Editing a minibinder against a Rad50/SbcC-type AAA domain protein

The target is a Rad50/SbcC-type AAA domain-containing protein from Bacillota.

Target sequence: MKRMTRLLLIHWHYFVHEVIELNKVNFLTGKNASGKSTVMDALQLLLLADTSGSFFNKAASGRGNRTLSGYLRGELGDDEDFGFKYLRNGRFTSYIALEFFDEEKGKYFTAGCCFDTYSENDLQKLFFRFDGAMPSNEFVINRKPMDIAILRAYIKEHYSIGSSYTTDVNRDFRQDLYGKLGAYVIASVSY

Starting binder: MIKTNVIYDDGKLYVLLINLETGEVLFGVFKGEEDDIEEVREIASEHPDSVEEALKALDERFPR

Structure prediction before any mutation:
């Protein structure tokens, strides 16, 4: 059995940098209960390898359907704008990362997606998995999230070919993650 | 109340079960066809209080 232990969100909607412990049940150490759908949408994106937004929650505070770009840039409502539409403009890097514990092997592995947003409608992504716990630096070097290029180099330096995987193709990541997870994964996310 | 998200790809059903009240999440992959997606949702809905029981019911219905 594999268990989700920690979720990292960097630059995802209102989350600037948050680690949510997904231990057996008890507590979220997150910002507030209104973030439930935002956290669930990150989990759905990663676990299903679906960046289309088809599973995103429609009942969020924004209007209409949530989009990936809206989550990455931090879309704001019209009535509460600071004179612009998004919390994040220009170039930035975002992360969704899940740490897993394999209870049968007694070992951690981490899977996630790194997004580089360059400008309006200019976005790249990299899915990744490596056979280790979430890094102690939480993907941040020199006070900035590692962008895709730095992340690739980091993984190659710290993990052998057989102990990691990266791809920008959603289907390939889903297949790799399934091969690692097997049939069942259990976690609890409480608000 | 369980939210059920299913993707079909190449003879496999990728199923994510979320208990919206407890936040418990289970993920399962089964052999199946695209036409089985609605049956997956129906089976999961018969177990609205337990993602584990829903997943067991799916495991009994669909081979891996």
């Amino acid at each position: 059995m594999k268990r989700m232990t920690r979720l990292l969100l960097i630059h995802w909607h209102y989350f600037v940098h948050e680690v949510i412990e997904l231990n057996k049940v008890n507590f979220l150490t997150g910002k507030n209960a209104s973030g439930k759908s935002t956290v669930m949408d990150a989990l759905q994106l990663l676990l299903l390898a679906d960046t289309s937004g088809s599973f995103f929650n429609k009942a969020a505070s924004g209007r209409g359907n949530r989009t990936l770009s809206g989550y990455l840039r931090g879309e704001l409502g019209d009535d509460e704008d600071f004179g612009f539409k998004y919390l994040r403009n220009g170039r930035f890097t975002s992360y969704i990362a899940l740490e897993f514990f394999d209870e049968e092997k007694g070992k951690y592995f981490t899977a996630g997606c790194c997004f580089d947003t360059y400008s309006e409608n200019d976005l790249q992504k990299l899915f990744f998995r490596f056979d280790g716990a979430m890094p102690s630096n939480e993907f941040v070097i020199n006070r900035k999230p590692m962008d895709i290029a730095i992340l690739r180099a980091y993984i190659k330096e710290h993990y052998s070919i057989g102990s990691s995987y990266t791809t920008d193709v959603n289907r390939d990541f889903r297949q790799d993650l399934y091969g690692k997870l097997g049939a069942y994964v259990i976690a609890s996310v409480s608000y | 109340m369980i939210k059920t998200n299913v993707i079909y790809d190449d003879g496999k059903l990728y199923v994510l079960l979320i208990n919206l009240e407890t936040g418990e999440v289970l993920f399962g992959v089964f052999k199946g066809e695209e036409d089985d997606i609605e049956e997956v949702r129906e089976i999961a809905s018969e177990h609205p209080d337990s993602v584990e029981e829903a997943l067991k019911a799916l495991d009994e219905r669909f081979p891996r």

All structures and binding outcomes here are computed, and none is measured.

Variant 1. The binder receives p.Glu24Thr + p.Val29Met + p.Asp59Val. Glu24 and Val29 lie in its third strand, where Glu24 grazes target Ala187 to Val189 and Val29 rests on target Tyr178. Asp59, in its second helix, hydrogen-bonds to target Tyr184. The prediction is essentially unchanged, so the starting design remains the incumbent. Thr24 stays peripheral, Met29 keeps the Tyr178 contact, and Val59 touches Tyr184 without the hydrogen bond, which suggests that bond is dispensable.

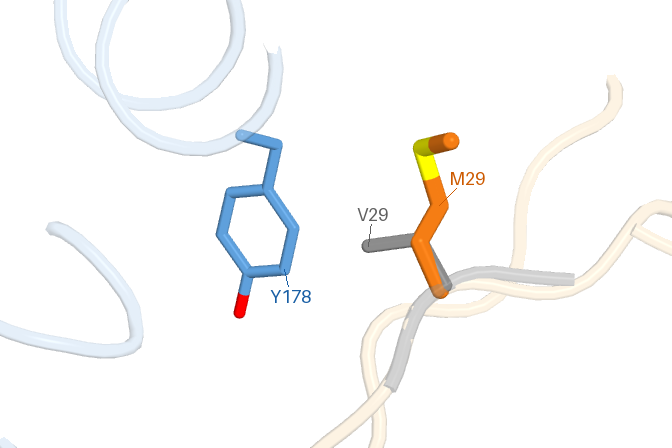
p.Val29Met beside target Tyr178, with the old side chain gray, the new one orange and target residues blue. In every panel, a dashed line is a polar contact in that particular model; the description keeps to bonds found in a majority of the models.

Variant 2. p.Leu20Glu alters a binder loop residue whose backbone hydrogen-bonds to target Lys36. The modelled interface holds steady, and the incumbent stays. Glu20 keeps the bond, as expected for an interaction that needs no particular side chain.

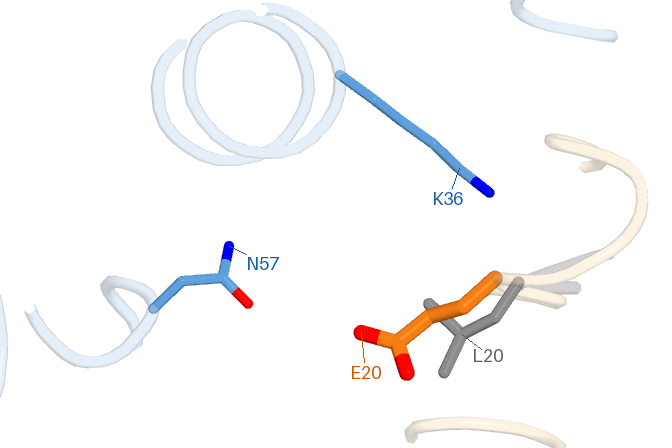
p.Leu20Glu with target Lys36 and Asn57.

Variant 3. p.Leu16Gln replaces a leucine in the binder's second strand that nestles against target Gln44, Leu47 and Leu48. The edit is predicted to destabilize the complex and is dropped. The variant cannot be placed reliably on the target, so its contacts are unknown. Burying a polar amide against leucines is a plausible cost.

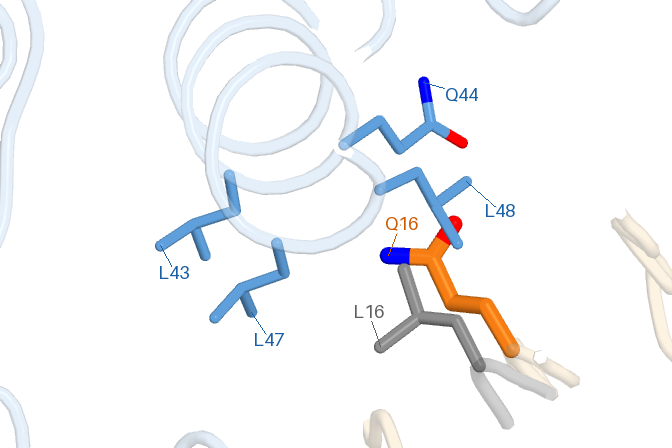
p.Leu16Gln with target Leu43, Gln44, Leu47 and Leu48.

Variant 4. p.Phe27Ala shortens a third-strand residue that contacts target Leu181 and forms a backbone hydrogen bond with target Val185. The modelled interface improves greatly, and this variant becomes the incumbent. Ala27 lies against target Tyr178 instead, and binder Asn5 reaches target Leu48. The ring may have been too bulky to let the strands settle against the target.

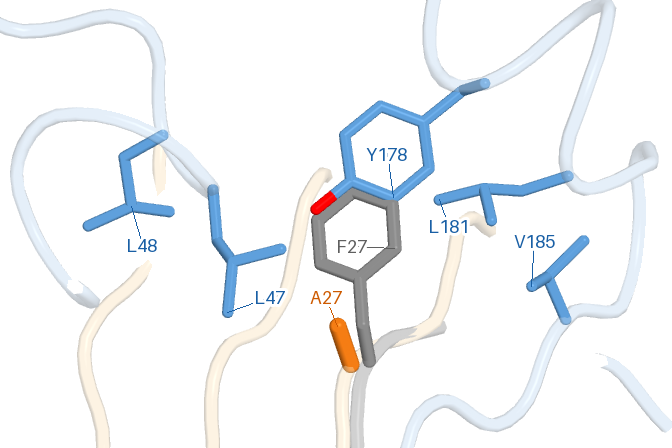
p.Phe27Ala with target Leu47, Leu48, Tyr178, Leu181 and Val185.

Variant 5. p.Leu16Ala trims the binder leucine lying against target Gln44, Leu47 and Leu48. It comes out level in the prediction and is not kept. Ala16 retains only Leu48, while binder Ala27 picks up Leu47. Read alongside glutamine, this suggests that position 16 depends more on being nonpolar than on being large.

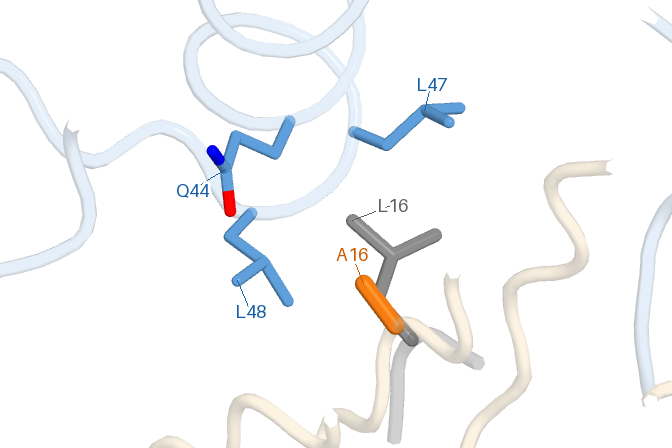
p.Leu16Ala with target Gln44, Leu47 and Leu48.

Variant 6. In the third strand, p.Val25Ala shrinks a side chain touching target Met4 and Val189. Predicted stability hardly moves, and the incumbent stands. Ala25 loses Met4 but keeps Val189, and binder Leu20 meets target Met40, perhaps compensating.

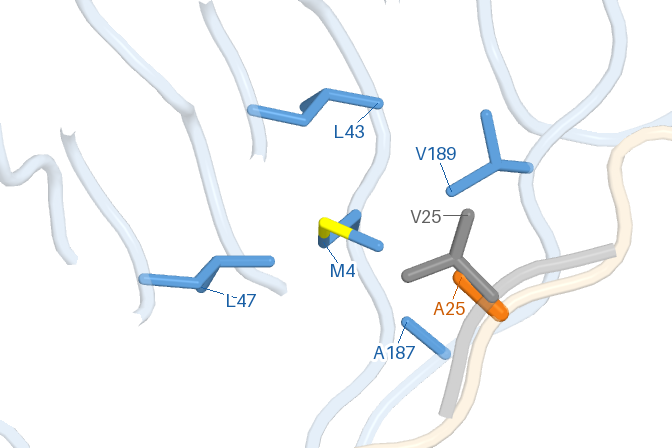
p.Val25Ala with target Met4, Leu43, Leu47, Ala187 and Val189.

Variant 7. p.Ile7Met changes a first-strand residue seated on target Leu48 and Phe55. The modelled interface neither improves nor deteriorates, so isoleucine stays. Met7 keeps Phe55 and trades Leu48 for target Asp50 and Arg174. A flexible nonpolar chain apparently serves about as well.

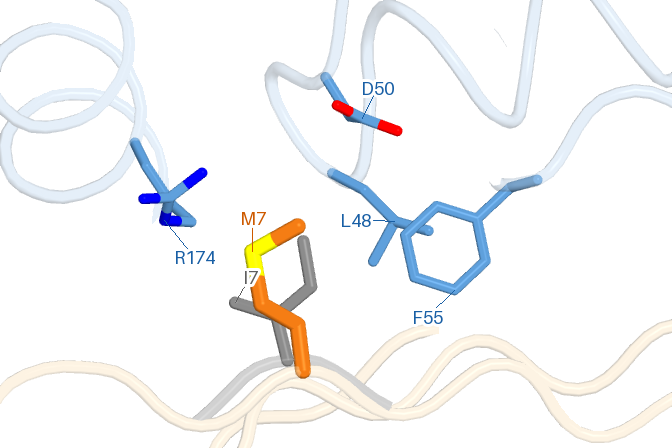
p.Ile7Met with target Leu48, Asp50, Phe55 and Arg174.

Variant 8. The edits are p.Ile7Glu + p.Gly23Leu + p.Asp59Glu. Ile7 covers target Leu48 and Phe55, Gly23 skims target Met40, Val189 and Tyr191, and Asp59 leans on target Tyr184. The variant falls far behind in the prediction and is discarded. Glu7 forms a salt bridge with target Arg174, but leaves Leu48 and approaches the like-charged target Asp50. Leu23 presses against target Leu28, Lys36 and Met40, while Glu59 only brushes Tyr184. Charge repulsion and added bulk could both contribute.

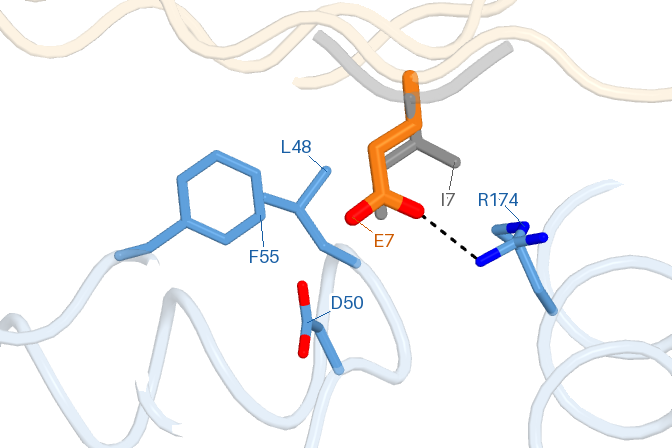
p.Ile7Glu with target Leu48, Asp50, Phe55 and Arg174.

Variant 9. Next is p.Ile7Lys + p.Glu24Asn + p.Ala27Phe. In the incumbent, Ile7 contacts target Leu48 and Phe55, Glu24 grazes target Ser188 and Val189, and Ala27 meets target Tyr178. The combination is predicted to destabilize the complex severely and is rejected. Lys7 pairs with target Asp50 but sits near Arg174 and abandons both hydrophobic partners. Asn24 touches target Ser190, and Phe27 target Leu47. Either charge at position 7 thus meets a like-charged neighbour, although the restored ring at 27 could also explain the loss.

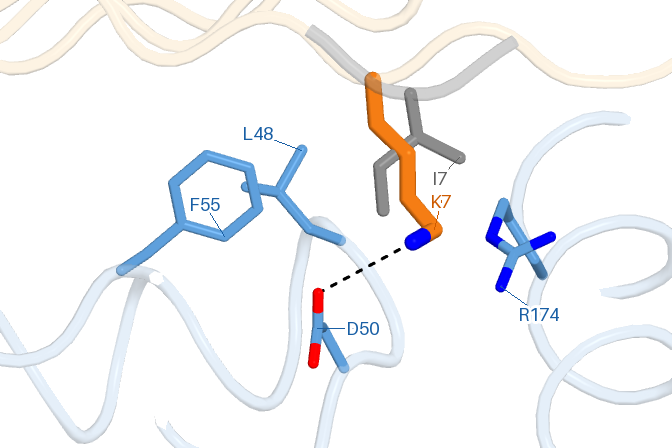
p.Ile7Lys with target Leu48, Asp50, Phe55 and Arg174.

Variant 10. This variant combines p.Val6Ile + p.Tyr14Gln + p.Arg64Phe. Val6 brushes target Phe55, second-strand Tyr14 lies against target Arg174 and Tyr178, and the terminal Arg64 contacts target Tyr184. The modelled interface deteriorates sharply, leaving the incumbent in place. Gln14 keeps both partners and hydrogen-bonds to Arg174, but Ile6 and Phe64 make no lasting contact, and binder Asp10 loses its salt bridge to target Arg171. Losing the aromatic face at 14 is a possible cause, though it is not isolated here.

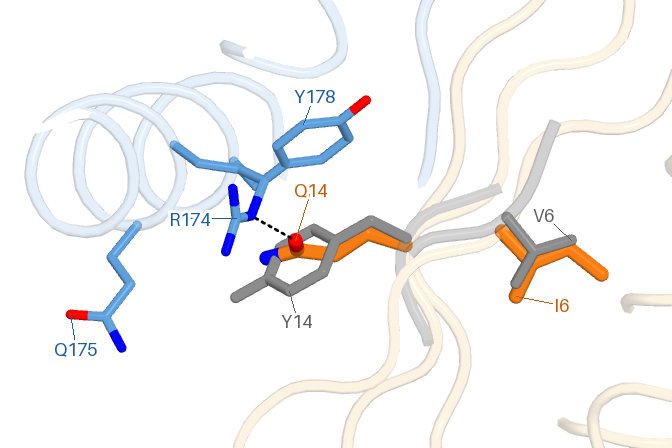
p.Tyr14Gln and p.Val6Ile, with target Arg174, Gln175 and Tyr178.

Variant 11. p.Val6Trp + p.Ile18Thr + p.Val25Leu touches each binder strand. Val6 lies at the edge of target Phe55, Ile18 rests on target Met40 and Gln44, and Val25 on target Met4 and Val189. The variant comes out behind in the prediction and is set aside. Trp6 remains marginal, and Thr18 keeps only Met40. Leu25 contacts target Met4, Met40 and Leu43, with a backbone hydrogen bond to target Ala187. The smaller, more polar Thr18 may cost more than Leu25 adds, but the effects cannot be separated.

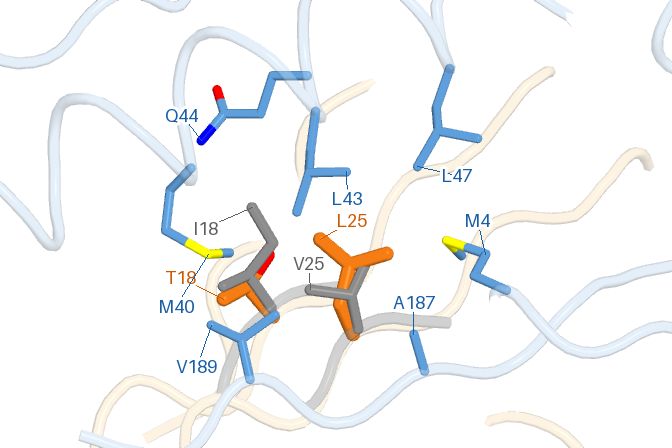
p.Val25Leu and p.Ile18Thr, with target Met4, Met40, Leu43, Gln44, Leu47, Ala187 and Val189.

Variant 12. p.Glu21His alters a loop residue in only glancing contact with target Lys36. No real change is predicted, and the edit is not retained. His21 is equally peripheral, so the charge here probably matters little.

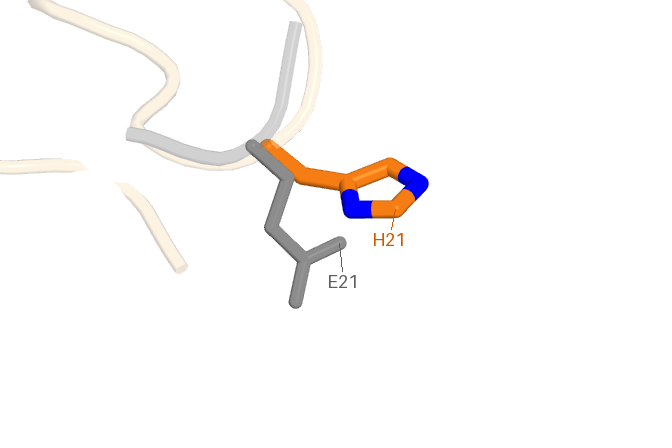
p.Glu21His, with no target residue near enough to be drawn.

Variant 13. p.Tyr14Asp replaces the binder ring lying against target Arg174 and Tyr178. This edit is predicted to destabilize the complex strongly, and tyrosine stays. Asp14 forms a salt bridge with Arg174 and still touches Tyr178, but the bridge from binder Asp10 to target Arg171 disappears, as does the contact of binder Asp59 with target Tyr184. As a lone edit, it ties the loss to position 14. A broad ring likely covers the arginine and tyrosine in a way that a short carboxylate cannot.

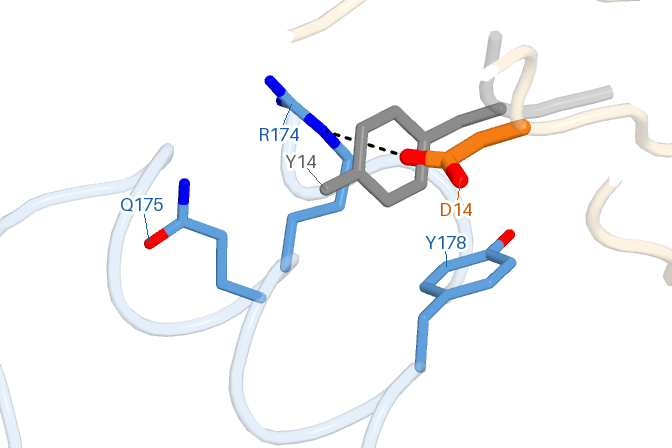
p.Tyr14Asp with target Arg174, Gln175 and Tyr178.

Variant 14. The binder takes p.Asn5His + p.Gly23Leu + p.Ala27Phe. First-strand Asn5 hydrogen-bonds to target Gln44 and touches target Leu48 and Phe55. Gly23 skims target Met40, Val189 and Tyr191, and Ala27 meets target Tyr178. The modelled interface deteriorates greatly, and the incumbent is kept. His5 hydrogen-bonds to target Asp50 in place of Gln44. Leu23 contacts the target's Phe27, Lys36 and Met40, while the binder's Phe27 contacts target Leu48 and Val185. The ring at 27 is a likely contributor, given variant 4, but the other edits may share the blame.

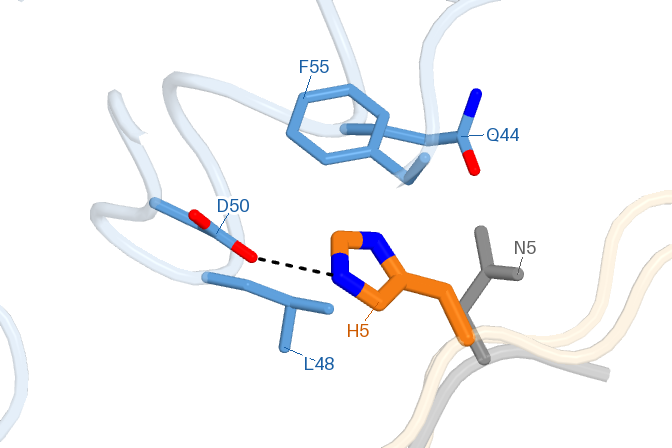
p.Asn5His with target Gln44, Leu48, Asp50 and Phe55.

Variant 15. The edits are p.Ile7Tyr + p.Thr22Gln + p.Val29Trp. Ile7 sits on target Leu48 and Phe55, loop residue Thr22 grazes target Tyr191, and Val29 contacts target Tyr178 and Ala183. The prediction puts this variant behind, so it is dropped. Tyr7 leaves its hydrophobic partners for target Arg174, and Gln22 finds no stable contact. Trp29 keeps both partners and adds a hydrogen bond to the backbone of target Gly182. Uncovering Leu48 and Phe55 may outweigh that gain.

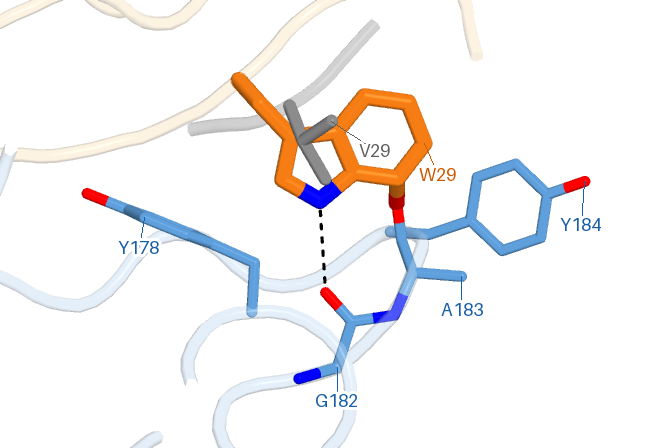
p.Val29Trp with target Tyr178, Gly182, Ala183 and Tyr184.

Variant 16. p.Val29Ile slightly lengthens the binder side chain against target Tyr178 and Ala183. The result is a tie in the prediction, and the incumbent stays. Ile29 has the same partners, so the extra carbon seems to add nothing.

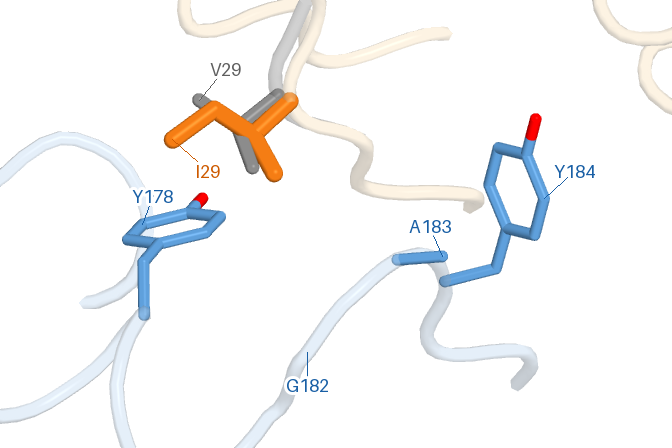
p.Val29Ile with target Tyr178, Gly182, Ala183 and Tyr184.

Variant 17. This variant carries p.Leu20Thr + p.Leu26Met + p.Val29Ala. Leu20 brushes target Lys36 and Met40, third-strand Leu26 lies on target Ile186 and Ser188, and Val29 on target Tyr178 and Ala183. The set is predicted to stabilize the complex and becomes the incumbent. Thr20 only grazes Lys36, Met26 keeps Ile186, and Ala29 keeps Tyr178. Binder Lys3 loses its hydrogen bonds to target Gln44 and the Phe55 backbone. The contacts do not explain the gain, and no single edit can be credited.

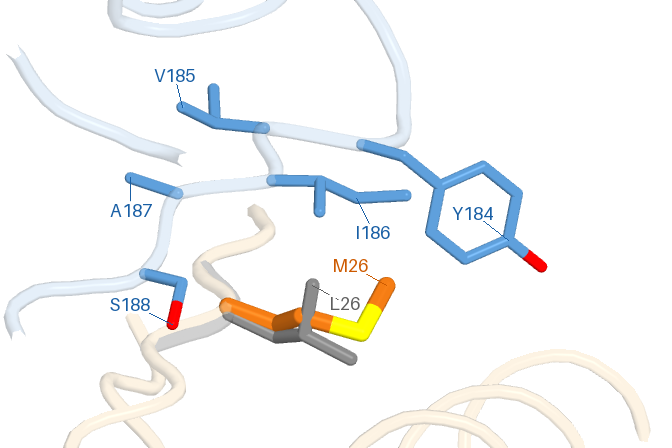
p.Leu26Met with target Tyr184, Val185, Ile186, Ala187 and Ser188.

Variant 18. The edits are p.Asp10Phe + p.Tyr14Glu + p.Met26Phe. Loop residue Asp10 forms a salt bridge with target Arg171, Tyr14 lies against target Arg174 and Tyr178, and Met26 touches target Ile186. The variant comes out far behind in the prediction and is rejected. Phe10 contacts target Arg171 and Gln175 without the bridge, Glu14 pairs with Arg174, and Phe26 shifts to target Tyr184. Binder Lys3 regains its hydrogen bonds, but binder Ile7 leaves target Leu48 and Phe55. As in variant 13, a salt bridge seems a poor substitute for the ring at 14, though the other edits may also hurt.

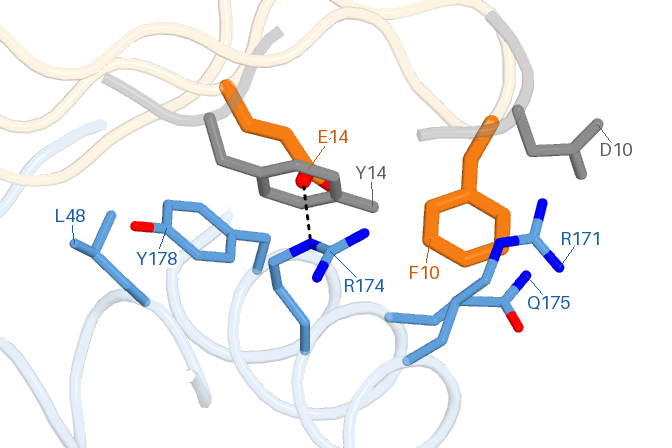
p.Tyr14Glu and p.Asp10Phe, with target Leu48, Arg171, Arg174, Gln175 and Tyr178.

The best design is variant 17, which carries p.Leu20Thr + p.Leu26Met + p.Phe27Ala + p.Val29Ala. It comes out far ahead of the start in the prediction, with a confidently modelled interface.

Final binder: MIKTNVIYDDGKLYVLLINTETGEVMAGAFKGEEDDIEEVREIASEHPDSVEEALKALDERFPR

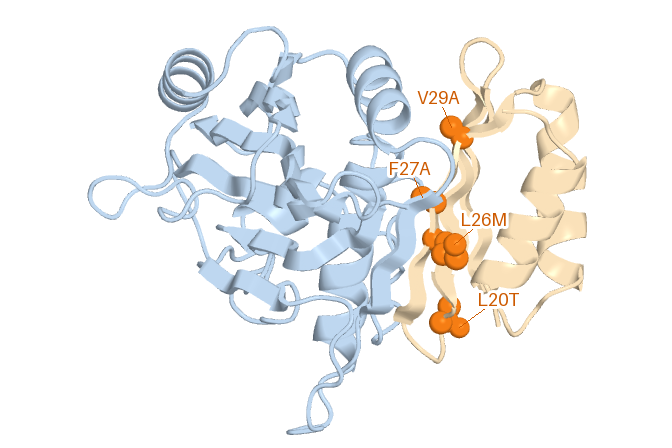
The final complex, with the target pale blue, the binder pale orange and side chains that differ from the start as orange spheres.

The predictions favor a binder whose strands present mostly nonpolar side chains to the target. The clearest preferences, each shown by a lone edit, are alanine over phenylalanine at binder position 27, tyrosine over aspartate at 14 against target Arg174 and Tyr178, and a nonpolar residue at 16 against target Leu47 and Leu48. Isoleucine or methionine suits position 7, beside target Phe55. Binder Ile18, Val25, Met26 and Ala29 extend the contact over target Met40, Met4, Ile186 and Tyr178.

The favored design also keeps Asn5 hydrogen-bonded to target Gln44, and Asp9 and Asp10 paired with target Arg171, with Asp9 also reaching Arg174. None of these binder residues is tested alone. Positions 20, 21, 25 and 29 tolerate the single edits tried.

The predictions disfavor bulk at 27, a polar residue at 16, and trading the ring at 14 for a salt bridge. On weaker evidence from combined edits, they also disfavor either charge at 7, between target Asp50 and Arg174, and leucine in place of binder Gly23.